User: What surface does this 80-residue minibinder cover on its target, the dual-action ribosomal maturation protein DarP from Microbulbifer?

Target: MHNPDDFEEFEDDLPKSKTQVKEEMHQLQALGKQLTELNAAKLAEVPMDAVLSEAIATMHRIKSREARRRQLQYIGKLMRKADVEAIEAVLEKHKEQDHLHLRFDRMAEEWRERLLTQGKEAQSAFFDAYPGADHQQVRTLIREANKEIANKKAPTNQRKLFRYLRDFFMQDS

Starting binder: HSASSSSQRRMLARLRAEVRRLQQAAKEPKGNGEDSREIAFELVELLIQLRSFARKSGDPEIRDELIALIDIARRIRAAQ

Folding the sequences together gives this model.
């Protein structure tokens, strides 16, 4: 009697199909390509041995399409021995941080627009929701930004209001 | 200036209910990462409000309850 559920519990011990091997290699090459696209600060957070790290760095010095393709294949090979789960965890952390920054930008822009256009009602709503914000600084920025709008001046205080709101939402995150 | 005690307790009750709702939502089995990511975003917004109220509450019992809710929300977010 054969129970397929029993064999699935030990799938890692079974020989992989040709299709599974090919798909895993494509996934590793894609992951390796992502590493070559990181800026230096984000790349420094990725757990890599020296061989993989040098292979990633070499990719930035290669200009030829054919040489870059071969280097990506080599990086993909190195990824087979890398701690892929730890690498993927760092990349997911970066994606979450990027999504949070976009969220804070959107929140700050939406509140800036409301505070500049909806007067005391918007101010009351903002301070009711966020009583920890600096009331004096926010009211000053709104007043000065509205002067800029009325006088058709450069949006210096409008940008300062956006930055204040963004930084306020970003604190402790 | 502080808000009335009745007003602060109504806000506390609302924030507590939101933390409980998100706590329950985080326990449900989900098929994709978009649901988990949306819960994480809602927790971020909730944490901003909780922290803002905790810094400004003059009532130490309310502040202590807000701090406890902050701790719960942080743990839920970390698990996402």
């Amino acid at each position: 009697m054969h129970n397929p559920d029993d064999f699935e519990e030990f799938e890692d011990d079974l020989p992989k199909s040709k299709t599974q091997v090919k798909e895993e290699m494509h996934q590793l090459q894609a992951l390796g390509k992502q590493l070559t696209e990181l800026n230096a600060a984000k790349l420094a957070e990725v757990p890599m041995d020296a061989v993989l790290s040098e292979a990633i760095a070499t990719m930035h010095r290669i200009k030829s399409r054919e040489a870059r393709r071969r280097q990506l294949q080599y990086i993909g090979k190195l990824m087979r021995k890398a701690d892929v789960e730890a690498i993927e965890a760092v990349l997911e952390k970066h994606k979450e941080q990027d999504h949070l920054h976009l969220r804070f930008d959107r929140m700050a822009e939406e509140w800036r627009e409301r505070l500049l256009t909806q007067g005391k009602e918007a101010q009351s709503a903002f301070f009711d929701a966020y009583p920890g914000a600096d009331h004096q600084q926010v009211r000053t920025l709104i007043r000065e930004a509205n002067k800029e709008i009325a006088n058709k001046k450069a949006p210096t205080n409008q940008r300062k209001l956006f930055r204040y709101l963004r930084d306020f939402f970003m604190q402790d995150s | 200036h502080s808000a009335s005690s009745s007003s602060q307790r109504r806000m506390l009750a609302r924030l507590r209910a939101e933390v409980r709702r998100l706590q329950q939502a985080a326990k449900e089995p989900k098929g994709n990462g978009e649901d988990s990511r949306e819960i994480a975003f809602e927790l971020v917004e909730l944490l901003i409000q909780l922290r803002s109220f905790a810094r400004k509450s003059g009532d130490p019992e309310i502040r202590d309850e807000l701090i406890a809710l902050i701790d719960i929300a942080r743990r839920i977010r970390a698990a996402q």

Advisor: The binder's second helix lies across a hydrophobic patch formed by the target's Leu100, Phe104, Met107, Tyr130 and Phe169. Around it are the target's His99, Arg103 and Asp172, and a loop running through Pro131 and Gly132. All structures and binding outcomes discussed here are computed predictions, not measurements. Each step is compared with the parent sequence, meaning the best design so far.

User: What's the verdict on A3M/F41L/F53L?

Advisor: Favourable: predicted binding improves. In helix 2, Leu41 rests against the target's Arg103, whereas Phe41 met His99. Leu53 keeps the old ring's contact with target Pro131 but gives up Asp128 and Ala129. In the binder's N-terminal loop, Met3 reaches Pro131, where alanine had no steady partner. Binder Met11 also settles against Ala129 and Pro131, while binder Arg51 loses its hydrogen bond to the Asp172 backbone. No single substitution can take the credit, and all three enter the parent sequence.

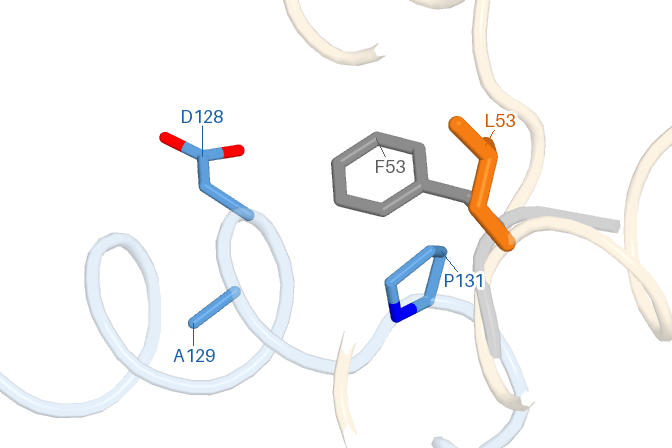
F53L beside target Asp128, Ala129 and Pro131, with the old side chain gray, the new one orange and target residues blue. Only one of the repeated predictions is pictured each time, with dashes for its possible hydrogen bonds; the text follows the consensus of the predictions, so the two can differ.

User: Might the H1Y/M3Q/R77I variant be expected to bind the target more poorly?

Advisor: Yes, much poorer binding is expected, with no reliable placement of the binder. In the parent sequence, which stays, loop residues His1 and Met3 lie against the target's His135 and Pro131, and Arg77 in helix 3 grazes Leu100. Polar glutamine may suit the proline ring less than methionine does, but its effect isn't isolated.

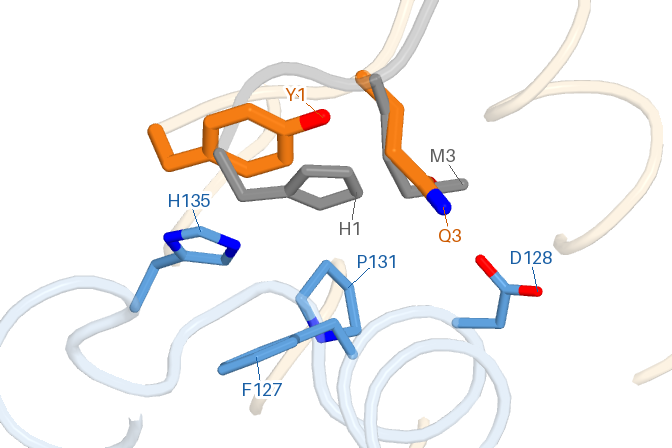
H1Y/M3Q laid onto the earlier pose, near target Phe127, Asp128, Pro131 and His135.

User: Would Q49M be a step backward for this binder?

Advisor: Yes, predicted binding worsens sharply. Gln49 in helix 2 leans on the target's Tyr130, and with methionine no convincing complex emerges. The two side chains are similar in length, which suggests that the polar amide matters. Gln49 stays.

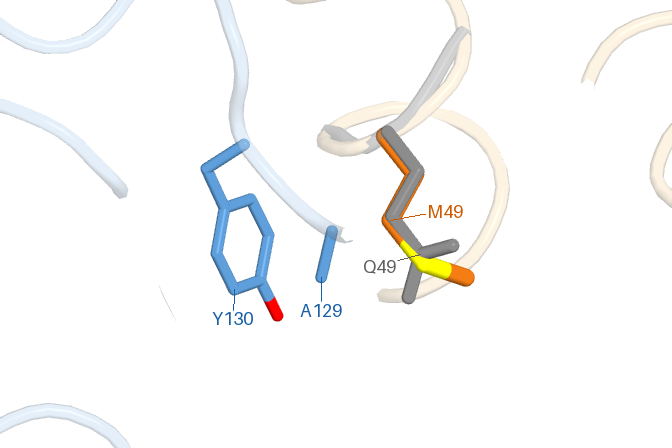
Q49M laid onto the earlier pose, beside target Ala129 and Tyr130.

User: Summarise the binding consequence of H1T.

Advisor: Essentially unaltered binding is predicted. The binder's His1 sits against target His135, which the smaller threonine only brushes. Elsewhere, binder Arg55 gains a salt bridge to Asp172. Close packing at this loop tip appears dispensable, but the substitution isn't carried forward.

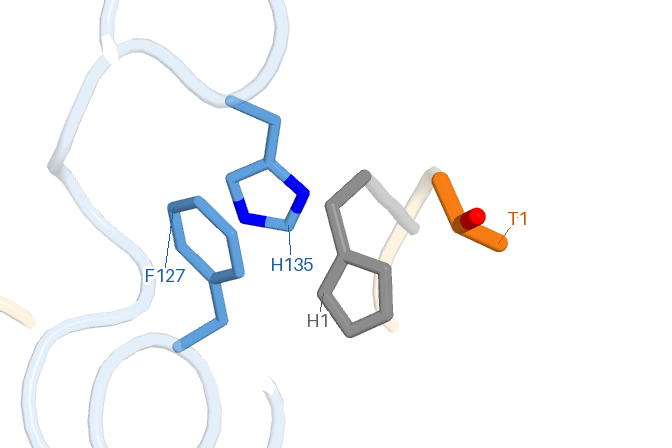
H1T with target Phe127 and His135.

User: Quick sanity check on R77Y: gain, loss, or wash?

Advisor: A predicted wash. Arginine and tyrosine at this helix 3 position both just skim the target's Leu100, so trading a charge for an aromatic ring probably changes little at the interface. The parent sequence stands.

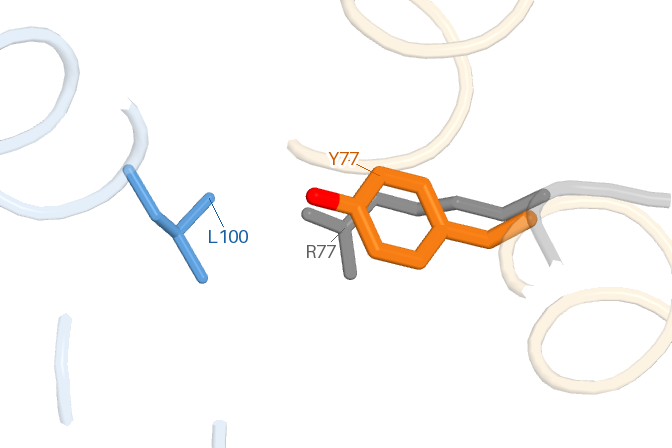
R77Y with target Leu100.

User: What's the verdict on E45F/L53M/K56E?

Advisor: Unfavourable, with far weaker predicted binding and no dependable bound arrangement. All three lie in helix 2. Glu45 forms a salt bridge with the target's Arg103, hydrogen-bonds to Tyr130 and touches Met107, while Leu53 and Lys56 meet target Pro131. Phenylalanine can make neither polar interaction, a plausible cause, though the other substitutions may contribute. None is kept.

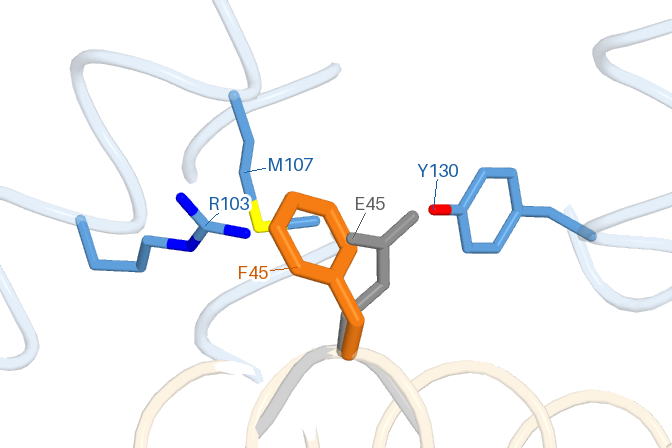
E45F laid onto the earlier pose, among target Arg103, Met107 and Tyr130.

User: Might Q49A be expected to bind more poorly?

Advisor: Yes, far poorer binding is expected, and the binder's position becomes uncertain. Alanine removes most of the side chain that meets target Tyr130. Since methionine also fails, the position seems to need glutamine's combination of reach and polarity, which the parent sequence retains.

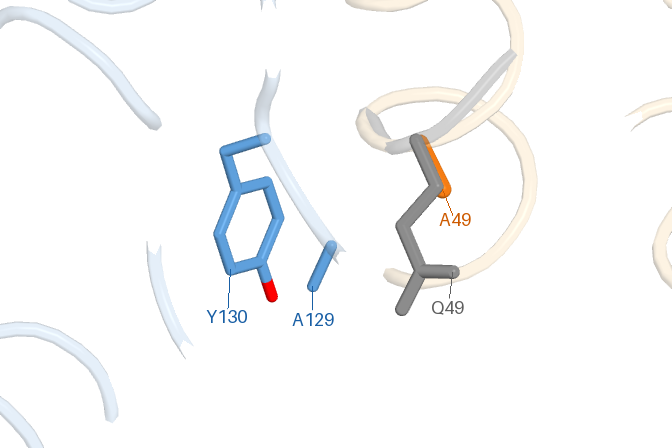
Q49A laid onto the earlier pose, beside target Ala129 and Tyr130.

User: Would M11F/I48V/R55K be a step backward?

Advisor: No, the prediction is more like standing still. In helix 1, Phe11 covers the target's Ala129 and Pro131 as methionine does. In helix 2, the shorter Val48 holds on to target Tyr130 and Phe169 but loses Phe104 and Met107. Lys55 hydrogen-bonds to target Gln171, which arginine only grazes, and binder Val44 picks up Arg103. Gains may offset losses, so valine alone isn't shown to be harmless. The parent sequence is unchanged.

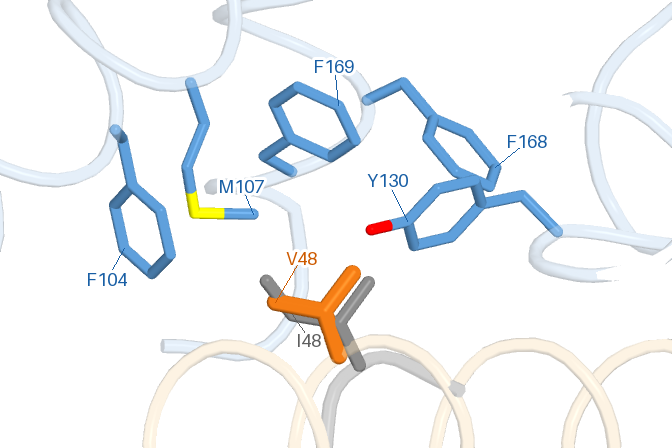
I48V among target Phe104, Met107, Tyr130, Phe168 and Phe169.

User: Summarise the binding consequence of R14K/I48T/R77P.

Advisor: Greatly reduced binding is predicted, without a trustworthy complex, so these are dropped. The binder's Arg14, in helix 1, and Arg77 make only glancing contact with target Asp128 and Leu100, whereas Ile48 sits within the hydrophobic patch. Threonine would bring a hydroxyl into that greasy setting, and proline could disrupt helix 3. Either might explain the result.

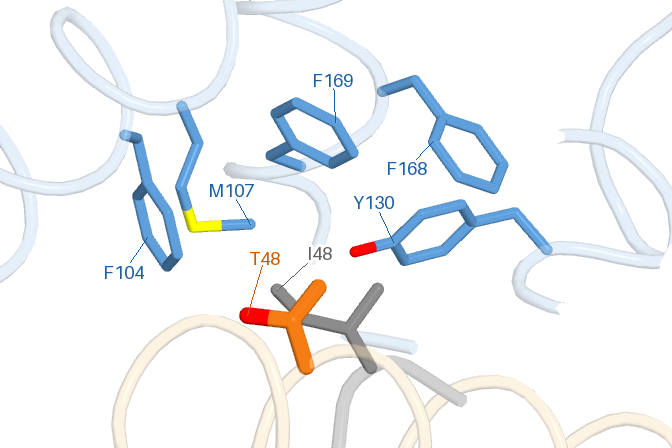
I48T with target Phe104, Met107, Tyr130, Phe168 and Phe169.

User: Quick check on E45S: gain, loss, or wash?

Advisor: A large predicted loss, leaving the binder with no clear placement. Serine is uncharged and probably too short to replace Glu45's links to the target's Arg103, Met107 and Tyr130. Because this substitution comes alone, it shows that Glu45 itself matters, and the glutamate stays.

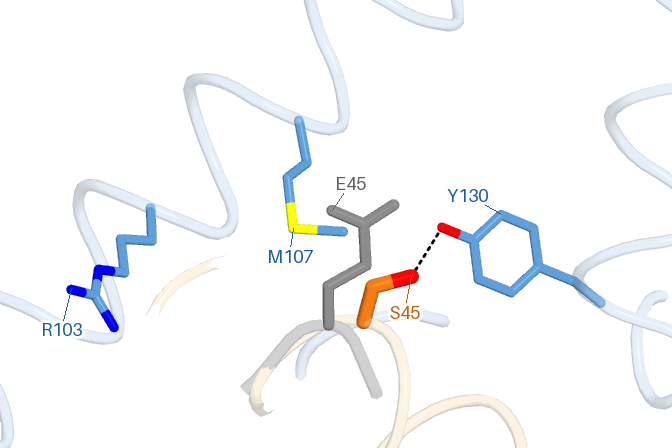
E45S with target Arg103, Met107 and Tyr130.

User: What's the verdict on L53M/R55L/K56I?

Advisor: Strongly unfavourable: predicted binding is much weaker, and no reliable arrangement appears. In the parent sequence, Leu53 and Lys56 rest on the target's Pro131, and Arg55 lightly touches Gly132, Phe168 and Gln171. Replacing positive charges with hydrophobic groups may suit this end of helix 2 poorly, given the target's nearby Asp172, but the effects can't be separated. All three are discarded.

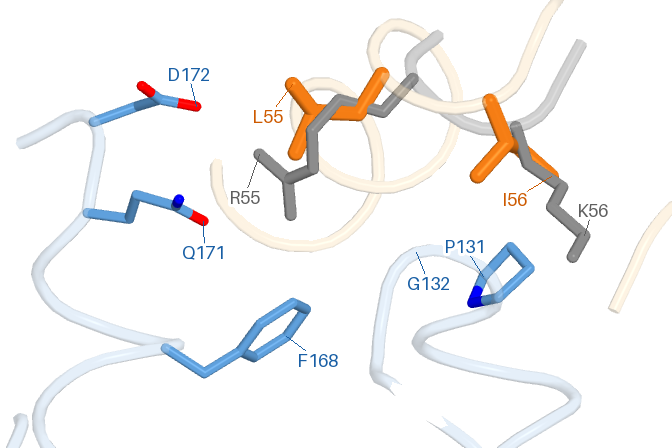
R55L/K56I near target Pro131, Gly132, Phe168, Gln171 and Asp172.

User: Might Q49R be expected to bind more poorly?

Advisor: Yes, much poorer binding is expected, and the complex is poorly defined. Arginine is polar, but also longer than glutamine and charged. With methionine and alanine failing too, the space beside target Tyr130 seems to prefer a neutral, medium-length polar side chain. Gln49 remains.

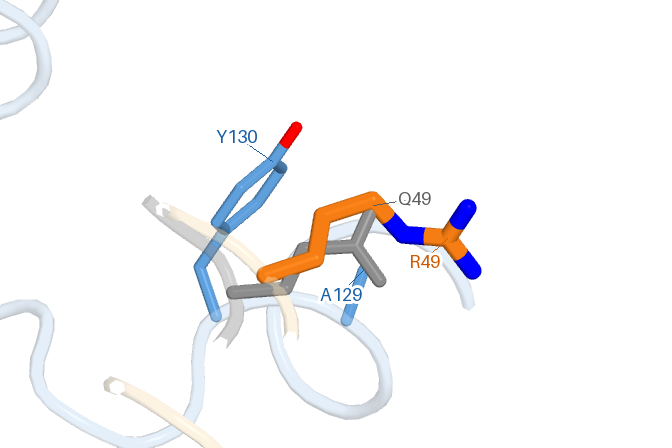
Q49R beside target Ala129 and Tyr130.

User: Would R51K be a step backward?

Advisor: No, a large step forward in predicted binding. Arg51 in helix 2 only skims the target's Ser173, whereas Lys51 hydrogen-bonds to the backbone of Asp172. Its compact ammonium group may fit there more readily than arginine's broad guanidinium. Meanwhile, the binder's Met3 and Met11 move from the target's Pro131 region to Asp128, which also gains a hydrogen bond from binder His1. The benefit may therefore extend beyond one bond. R51K joins the parent sequence.

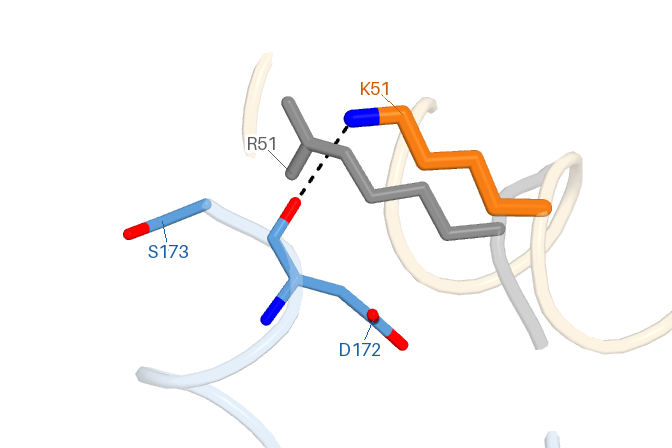
R51K with target Asp172 and Ser173.

User: Summarise the binding consequence of R37F/E45S/I48S.

Advisor: Sharply reduced binding is predicted, and the binder docks differently. Arg37 in helix 2 hydrogen-bonds to the target's His99, but Phe37 instead covers Leu100, Arg103, Phe104 and Met107. Ser45 and Ser48 both lie against target Tyr130, hydrogen-bonding to the backbones of Ala129 and Gly132 respectively. These new contacts apparently can't replace Glu45's salt bridge and Ile48's hydrophobic packing, consistent with the loss from E45S alone. The parent sequence stands.

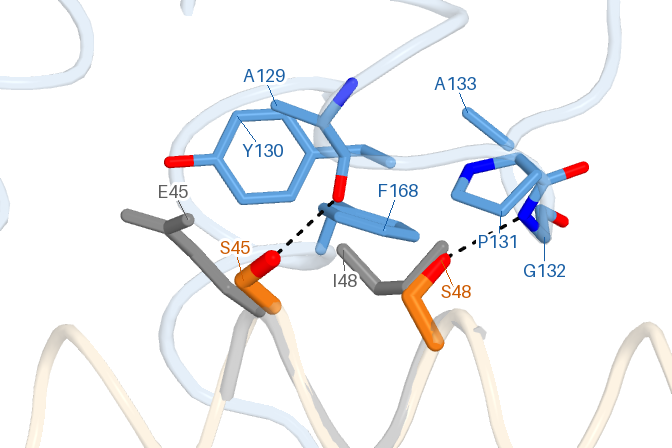
E45S/I48S with the old binder laid onto the new pose, near target Ala129, Tyr130, Pro131 and Gly132.

User: Quick sanity check on E42D: gain, loss, or wash?

Advisor: A predicted gain. Glu42 in helix 2 hardly engages the target's Arg103, while Asp42 forms a salt bridge with it. The charge is the same, so the shorter side chain probably positions its carboxylate better. E42D is carried forward.

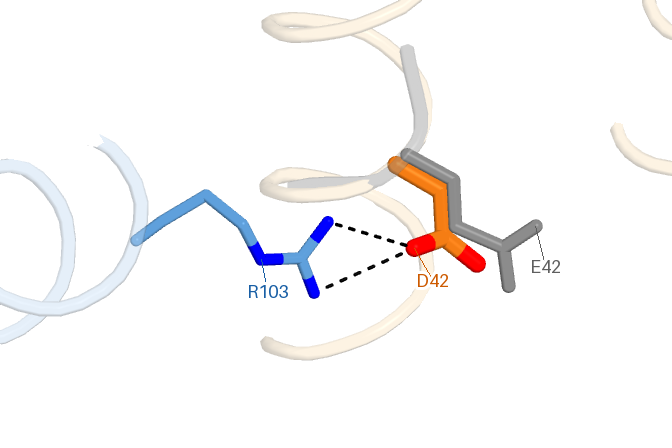
E42D with target Arg103.

User: What's the verdict on H1Q?

Advisor: Neutral. Predicted binding is about the same. The binder's His1 lies against target His135, and glutamine finds no lasting partner. As with threonine, weakening that contact seems to cost little. The parent sequence keeps His1.

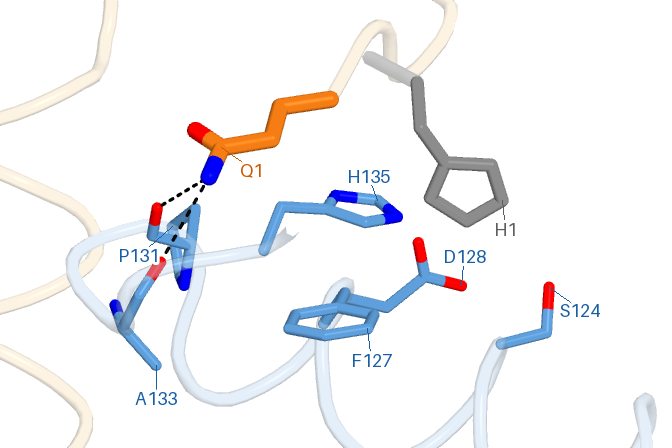
H1Q near target Phe127, Asp128, Pro131 and His135.

User: Which design comes out best, and what does this target want from a binder?

Advisor: The best carries A3M/F41L/E42D/R51K/F53L. It is predicted to bind far better than the starting design, with a confidently modelled interface.

Final binder: HSMSSSSQRRMLARLRAEVRRLQQAAKEPKGNGEDSREIALDLVELLIQLKSLARKSGDPEIRDELIALIDIARRIRAAQ

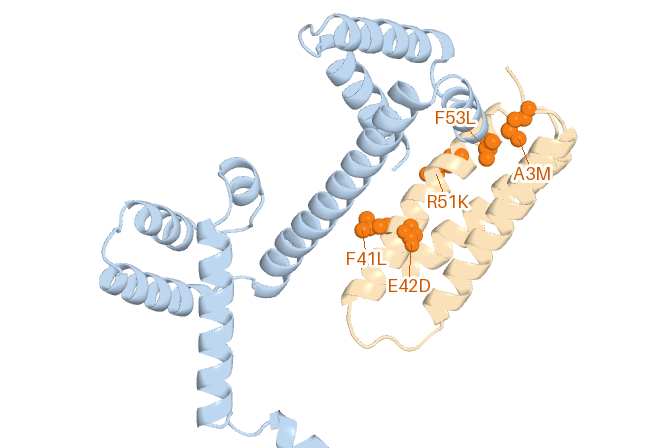
The whole final complex, with the target pale blue, the binder pale orange and side chains that differ from the start as orange spheres.

The predictions favour an interface carried by helix 2, with hydrophobic Leu41, Val44 and Ile48 over the patch containing the target's Leu100, Phe104, Tyr130 and Phe169. They favour acidic side chains around target Arg103, where the binder's Glu38, Asp42 and Glu45 form salt bridges. Along the target's loop, they favour binder Gln49 beside Tyr130, with Ser52 hydrogen-bonded to the Gly132 backbone and Leu53 and Lys56 against Pro131. Near target Asp172, lysine is preferred to arginine at binder position 51, and Arg55 adds a salt bridge.

Binder positions 1 and 77 tolerate some variation. The clearest things to avoid are replacing Gln49 and removing Glu45's carboxylate. Polar side chains at 48 and hydrophobic ones at 55 and 56 also look unfavourable, although that evidence comes only from combined substitutions.